The starting design was a 67-residue minibinder directed at a PAP2 superfamily protein from Burkholderiales. All structures and effects described here came from computational prediction, and real binding may differ.

Target sequence: MLLSNALLSRPFPSARLGAVALSCLLGAGSAMADSRAAWKAGSDLLAVGLPIVAAGHAWSEDDGEGLKQLGLALGGTFLSTELIKSQVHETRPDGSGDDSFPSGHTAIAFAAARYVDKRYGGPWRLALYTAAGLTGVARVEADQHHWKDVLAGAALGYLASELSTRSRSFQVVVAPTPRGVALVGMAAW

Starting binder: DEAFINFLFESIGLLDEAEANGLDDFVFAFVFKFDDDDPDDPIHPAPPRIFDNEADADAYAASVVAQ

This is the structural model for those sequences.
């Protein structure tokens, strides 16, 4: 068999690489179904784990104001994502719901990462943002969100932490408009 | 979706630039209009703004709300 002889006669490890690549392709098809559940579980772990790490760090620093700022950042992120989801009604990639935009997991992960980075700094900033980015990637790989949902979530969580950690005050009010309502936000520095 | 994303990144850019320039004593203001007559595009973010006083921020918000 000419094809099998060519594969067996290669002295470079390309035969091993080819076999690994083919196994990954064949396993990727099956693993894509299984890996959606794994990606989803990993994103759940990161979206919970990053806030816990942030809170634990604030606790270890005996930083009560930091814990308050973290609560405001995470709470504001959660409320903002739920409000937008209730208005936008975008279908998830897997068809499981109409609350695709924005990604709440990604938003919470980035809020926690930005909070630690801004409040404390330190050598772990790259690892924290990488973990938050992986949360977003995992949501797309799990078919739970589109890339735009992840980008919006990341930016939203980042912004919520900026407002919580940097502003002296932040207020939101609801006002009537000719065609509906408006949310008016003001943050003083 | 696209307008909201643009709003978020514009807001981050404004605040990052303010920090880079050492700006303080300012007000960051934003207005989200929810249009109940357009279910396909229910959220209309006005451009975010920075003002050096609260009165100008209030005036901006009032002008956007009245539209």
């Amino acid at each position: 068999m000419l094809l099998s002889n060519a594969l067996l006669s290669r002295p470079f490890p390309s035969a091993r690489l080819g076999a690994v690549a083919l196994s990954c392709l064949l396993g990727a098809g099956s693993a894509m179904a299984d890996s959606r559940a794994a990606w989803k579980a990993g994103s759940d772990l990161l979206a919970v784990g990053l806030p816990i790490v942030a809170a634990g760090h604030a606790w270890s620093e005996d930083d009560g104001e930091g814990l308050k700022q973290l609560g405001l950042a995470l709470g504001g992120t959660f409320l903002s994502t739920e409000l937008i989801k209730s208005q936008v009604h975008e279908t998830r990639p897997d068809g499981s719901g109409d609350d695709s935009f924005p990604s709440g997991h990604t938003a919470i992960a980035f809020a926690a990462a930005r909070y630690v980075d801004k409040r404390y700094g330190g050598p772990w900033r790259l690892a924290l943002y990488t973990a938050a980015g992986l949360t977003g990637v995992a949501r797309v790989e799990a078919d739970q969100h589109h890339w735009k949902d992840v980008l919006a979530g990341a930016a939203l969580g980042y912004l919520a932490s900026e407002l919580s950690t940097r502003s002296r005050s932040f207020q939101v009010v609801v006002a009537p408009t000719p065609r509906g309502v408006a949310l008016v936000g003001m943050a003083a520095w | 979706d696209e307008a909201f994303i643009n709003f978020l990144f514009e807001s981050i850019g404004l605040l990052d630039e303010a920090e880079a320039n050492g700006l303080d004593d300012f007000v960051f203001a934003f207005v989200f209009k929810f249009d109940d007559d357009d279910p396909d595009d229910p959220i209309h973010p006005a451009p975010p703004r920075i003002f050096d006083n609260e009165a100008d921020a209030d005036a901006y918000a009032a002008s956007v709300v009245a539209q």

The binder sat on the target in two ways. Its first helix laid F4, I5, L8, F9 and I12 against a nonpolar surface that included target I84, F101, A152, A155 and L159. Its first strand, residues 26 to 34, paired through backbone hydrogen bonds with the target strand running from V181 to W189. Around these, binder D1 formed a salt bridge with target K148, binder E19 with target K118 and R166, and binder D35 with target R179.

Each mutant was made from the baseline, the best design up to that point, and compared with it. All mutations were in the binder.

## Mutant 1

L15→G + F26→H gave a much lower predicted affinity, and the starting design remained the baseline. L15, in the first helix, and F26, at the start of the first strand, had both rested against target W189. The replacements kept their backbone hydrogen bonds but lost those side-chain contacts. Glycine removes a nonpolar surface and tends to destabilize a helix, so it is a plausible cause, although the two mutations were not separated.

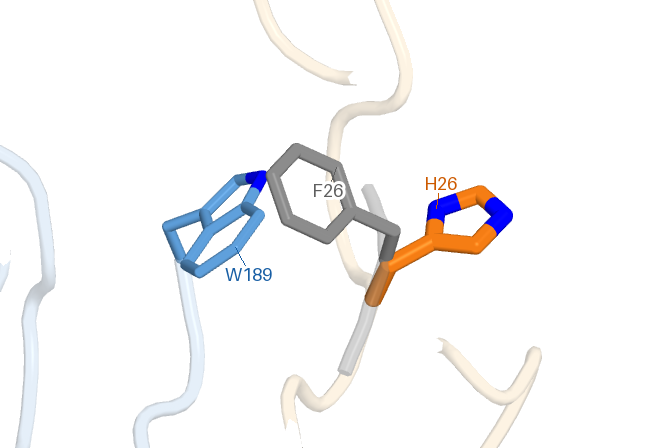
F26→H beside target W189, with the old side chain in gray, the new one in orange and the target in blue. In every panel, a dashed line is a polar contact in that particular model; a bond that most other predictions lack is treated as absent in the text.

## Mutant 2

With F9→L + F30→T, predicted affinity was about the same, and neither was kept. In the helix, leucine only grazed target A155, where F9 had sat firmly. In the strand, threonine lost the contact with target F170 but preserved the backbone bond to target G185. Threonine favors strands, which may have helped it stand in for the ring.

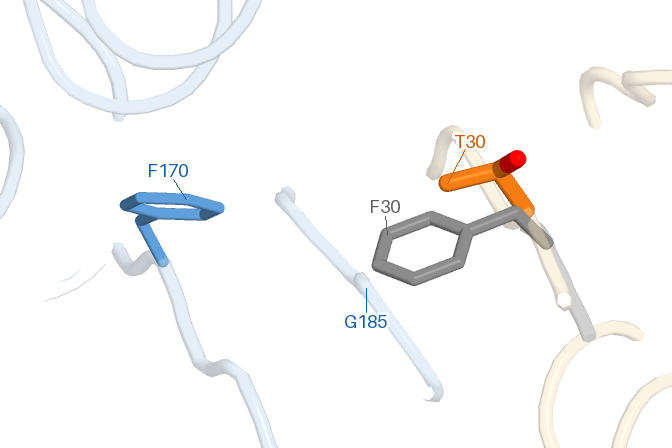
F30→T with target F170 and G185.

## Mutant 3

F32→M + Q67→W left predicted affinity essentially unchanged, so the baseline stood. Strand residue 32 still bonded to target L183 through its backbone, an interaction that needs no particular side chain. At the binder's C-terminus, tryptophan merely brushed target P178, as glutamine had. A large side chain can add little where it hardly reaches the target.

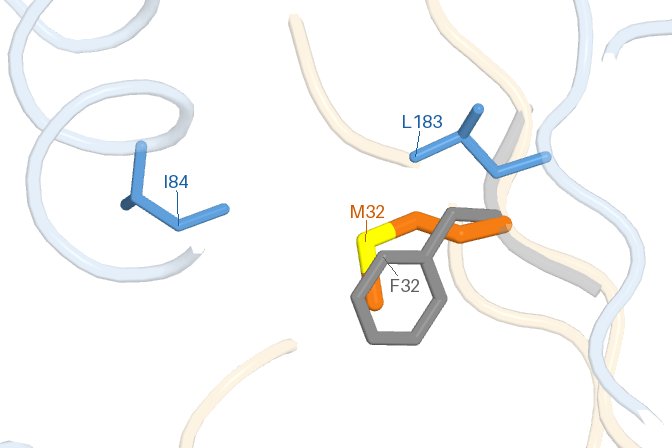
F32→M with target I84 and L183.

## Mutant 4

Predicted affinity fell sharply with A29→H + I43→Y, and both were dropped. In the first strand, histidine pressed against target M186, which alanine had scarcely reached, while binder A57 lost its contact with that methionine. In the second strand, tyrosine kept target I84 but traded Q87 for V88. Either bulky ring may have crowded the interface, and the pair does not reveal which.

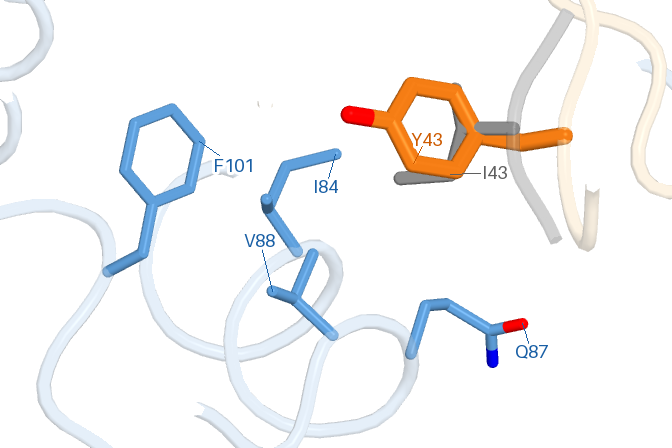
I43→Y among target I84, Q87, V88 and F101.

## Mutant 5

F4→Y + F28→L lowered predicted affinity and was not carried forward. The helix tyrosine stayed on target F101 but shifted from I84 to V88. The strand leucine kept the backbone bond to target A187, yet met W189 instead of L163. F28 had linked the paired strands to a target helix through L163, and the shorter leucine may have been unable to span that gap.

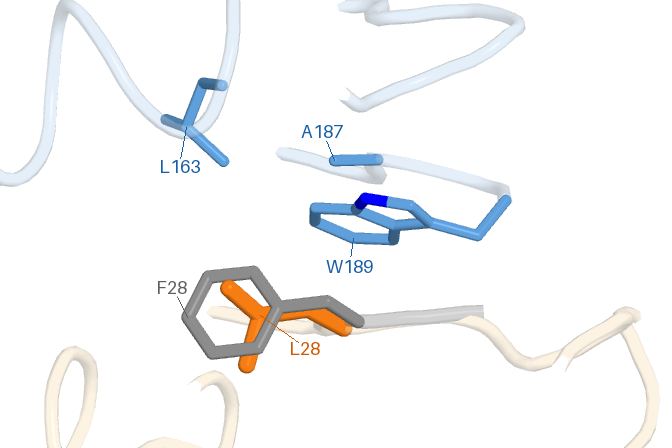
F28→L with target L163, A187 and W189.

## Mutant 6

F26→G + F32→L raised predicted affinity and became the new baseline. Both strand positions retained their backbone bonds, to target W189 and L183 respectively. Glycine gave up the ring's contact with W189, while binder L15 gained contacts with target E162, L163 and R166. Removing the ring may have let the helix settle closer, but the gain cannot be assigned to either mutation alone.

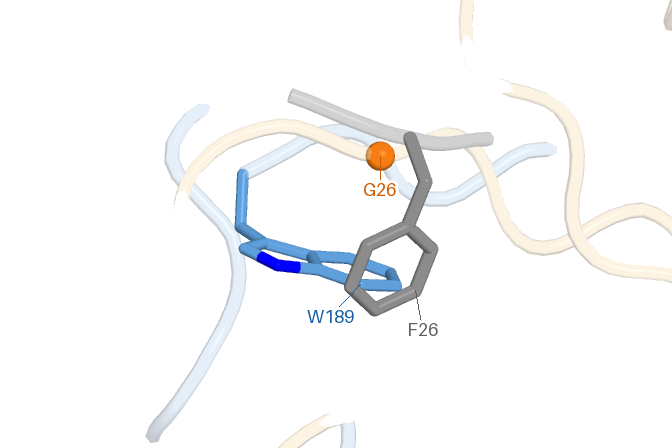
F26→G next to target W189.

## Mutant 7

E19→D + G26→F made no appreciable difference to predicted affinity, and the baseline was retained. Aspartate, though shorter, preserved the salt bridges from the helix to target K118 and R166, suggesting that charge mattered more than length. The restored phenylalanine lay against target W189 again, and binder L15 lost its new contacts. With no overall cost evident, glycine at 26 looked dispensable.

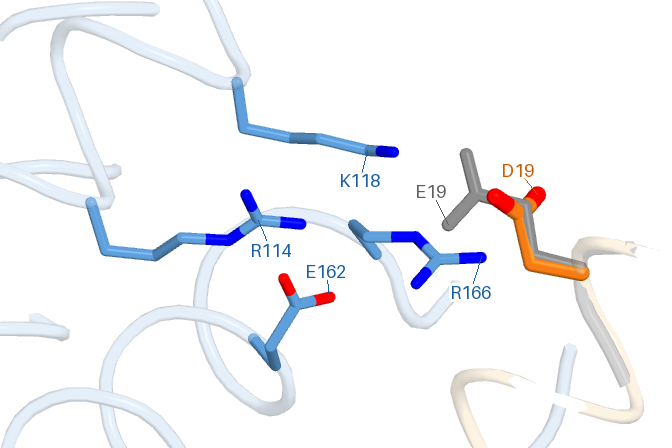
E19→D near target R114, K118, E162 and R166.

## Mutant 8

Predicted affinity held steady with L23→F + A57→G, and neither was adopted. In the loop before the first strand, phenylalanine kept the backbone bond to target W189 but lost leucine's side-chain contact. In the second helix, glycine largely withdrew from target M186, and binder D58 lost touch with it too. These contacts appeared to contribute little.

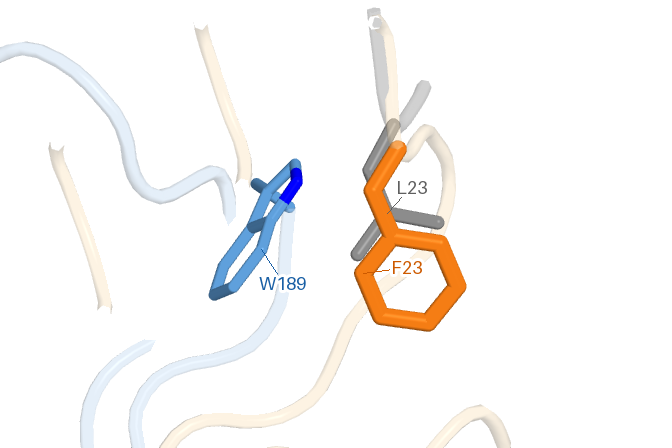
L23→F beside target W189.

## Mutant 9

For G26→F + D58→E, predicted affinity was similar to that of the baseline, which stayed in place. Glutamate in the second helix touched target M186 just as aspartate had. Phenylalanine again gained target W189 while binder L15 lost contact with target E162, L163 and R166. The two arrangements may have been a roughly even trade.

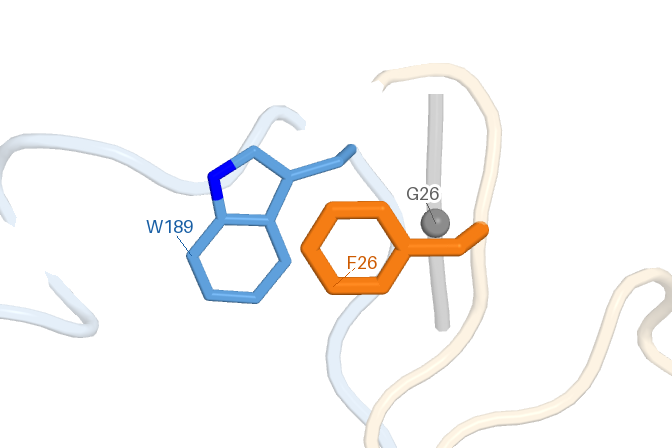
G26→F against target W189.

## Mutant 10

E17→Q + D36→P gave a higher predicted affinity, and both joined G26 and L32 in the baseline. Helix residue 17 had no persistent target contact before or after. Proline, in the loop following the first strand, only skimmed target R179 and G180, so direct contacts do not explain the gain. Proline may have stiffened the loop, or removing negative charges may have eased repulsion within this acidic binder.

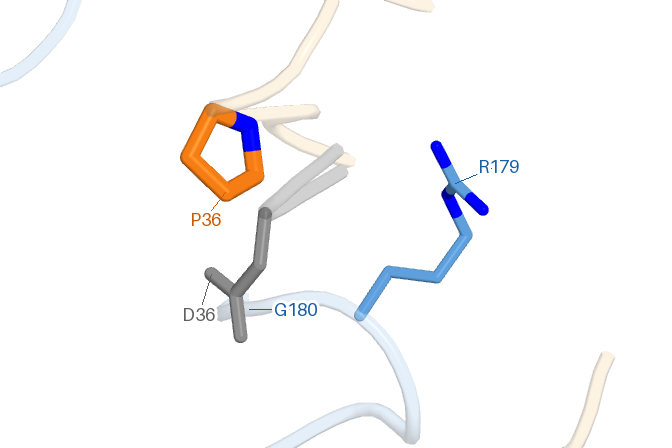
D36→P near target R179 and G180.

## Mutant 11

E19→R + F28→W had a lower predicted affinity and was set aside. Arginine formed a salt bridge with target E162, but it gave up those to K118 and R166 and placed a positive charge near both of them and target R114. This mostly positive patch probably suited an acid better. Tryptophan kept target L163 and exchanged W189 for L159, so its altered fit may also have contributed.

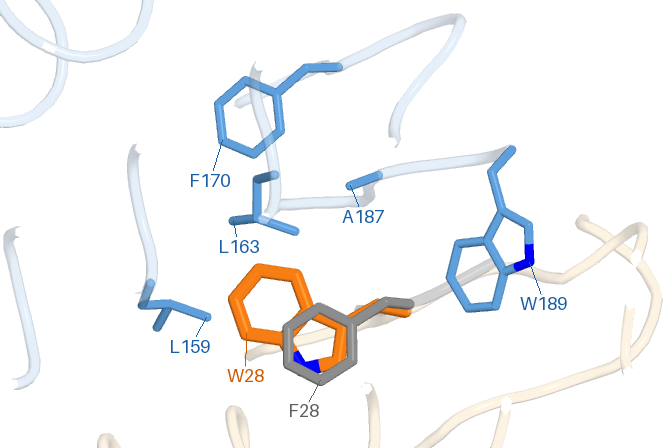
F28→W with target L159, L163, F170, A187 and W189.

## Mutant 12

Little changed in predicted affinity with F9→L + P39→D, so the baseline continued. Leucine lost target L151 and only lightly met A155, while loop residue 39 had no lasting target contact in either form. Together with mutant 2, this suggested that position 9 did not require an aromatic ring.

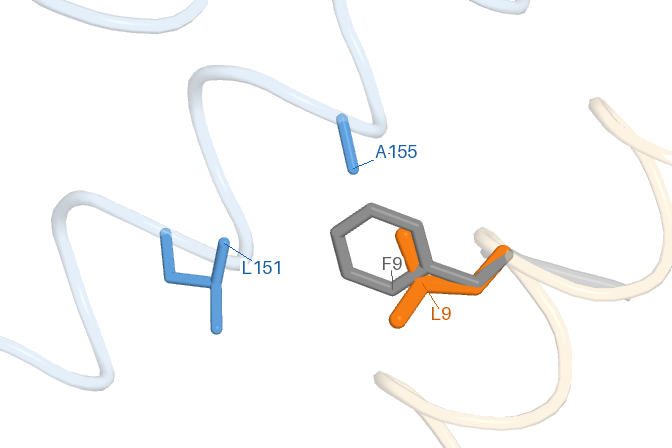
F9→L with target L151 and A155.

## Mutant 13

L8→V + A57→V reduced predicted affinity, and both were discarded. L8 had reached target A152, A155 and L156 from the first helix; valine kept A155 and picked up L159 but lost A152 and L156. Being shorter and branched near the backbone, it likely suited both this site and the helix less well. V57 still met target M186, but binder F30 and L32 lost contact with target L183, so extra bulk at 57 may have disturbed the strand.

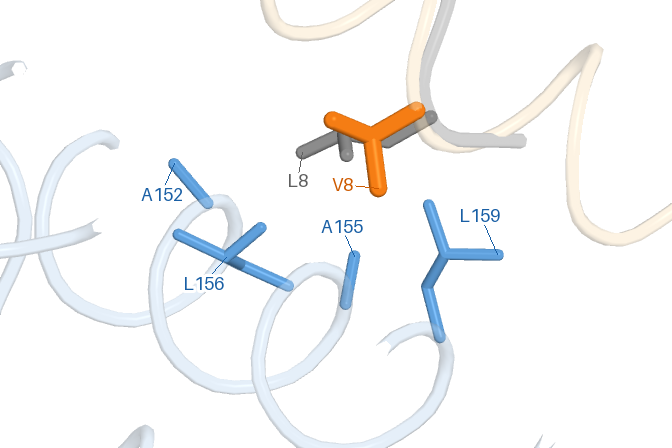
L8→V among target A152, A155, L156 and L159.

## Mutant 14

I12→F + G26→F produced a comparable predicted affinity and did not replace the baseline. F12 met the same target residues as isoleucine had, A155, Y158 and L159, so this helix site apparently had room for a larger nonpolar group. F26 once more lay on target W189 without an evident net benefit.

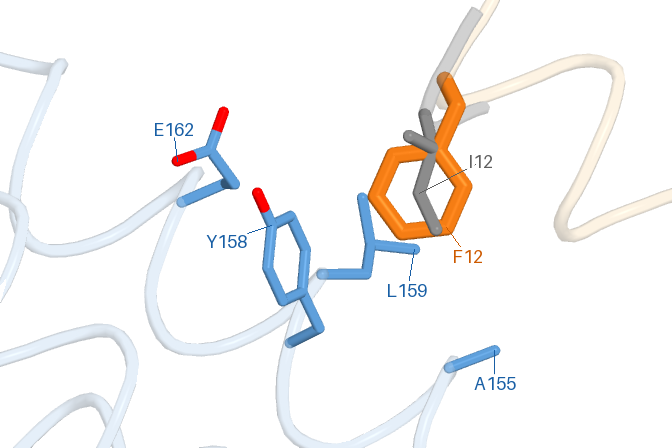
I12→F with target A155, Y158, L159 and E162.

## Mutant 15

Predicted affinity was about level after F4→Y + A29→V, and neither was kept. Tyrosine held the contacts F4 had made with target I84 and F101. Its acceptance here pointed to F28→L as the likelier cause of the decline in mutant 5. Valine reached target M186 without apparent penalty, so position 29 could take at least a modest, strand-favoring enlargement.

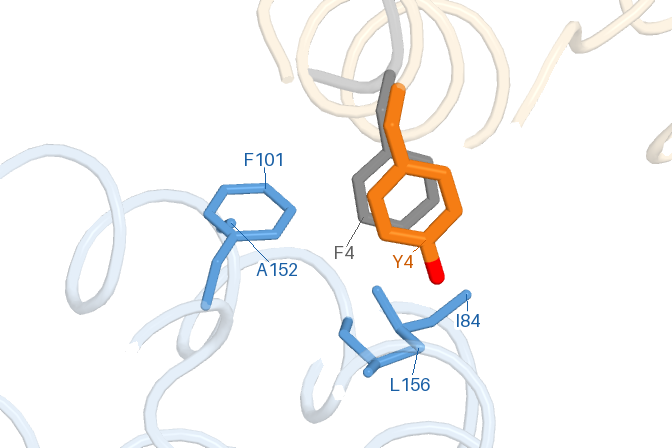
F4→Y with target I84, F101, A152 and L156.

## Mutant 16

L8→Q + F28→D brought a much lower predicted affinity, leaving the baseline as it was. The mutant could not be placed reliably on the target, so its contacts are unknown. L8 had lain against target A152, A155 and L156, and F28 against target L163 and W189. Burying a polar amide and a charged carboxylate on such surfaces would cost their interactions with water, a likely reason for the result.

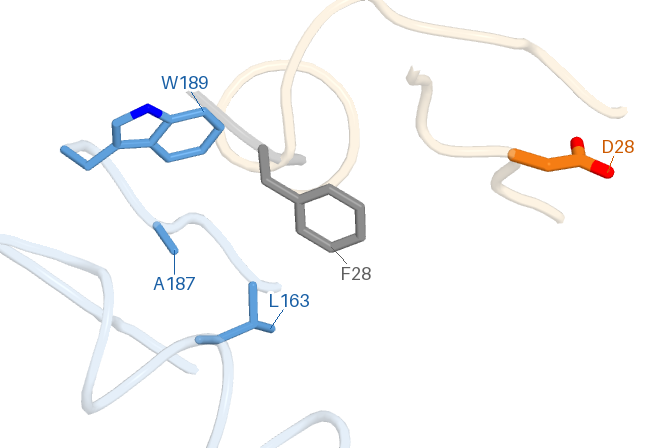
F28→D near target L163, A187 and W189, with the mutant overlaid on the baseline's pose.

## What the target favors

The best design overall was mutant 10, carrying E17→Q + F26→G + F32→L + D36→P. Its predicted affinity was much higher than that of the starting design, and its interface was modelled with confidence.

Final binder: DEAFINFLFESIGLLDQAEANGLDDGVFAFVLKFDPDDPDDPIHPAPPRIFDNEADADAYAASVVAQ

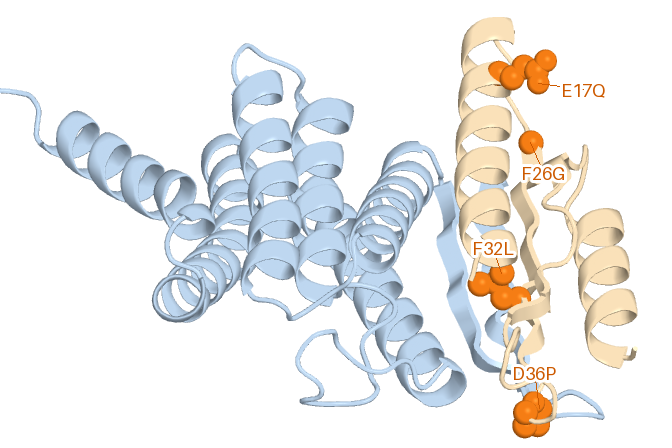
The final complex, with the target in pale blue, the binder in pale orange and the side chains that differ from the start as orange spheres.

The predictions favored a nonpolar helix face beside a strand paired with target V181 to W189. On the helix, they favored leucine at 8 against target A152, A155 and L156, leucine at 15 by target L163 and W189, and an acid at 19 facing target K118 and R166. On the strand, they favored phenylalanine at 28 reaching target L163; every mutant that replaced it fared worse, though always alongside another mutation. Binder I5 and F34 also made nonpolar contacts but were never varied.

Other positions were more forgiving: 4 accepted either phenylalanine or tyrosine, 9 and 12 took aliphatic or aromatic groups, and 26, 30 and 32 seemed to serve mainly through their backbones. The gains came with G26 and L32 together, then Q17 and P36 together.

The predictions argued against polar or shortened side chains at 8 and 28, glycine at 15, a positive charge at 19, and added rings at 29 and 43 in combination. Because the mutations came in pairs, each of these cautions remains an inference.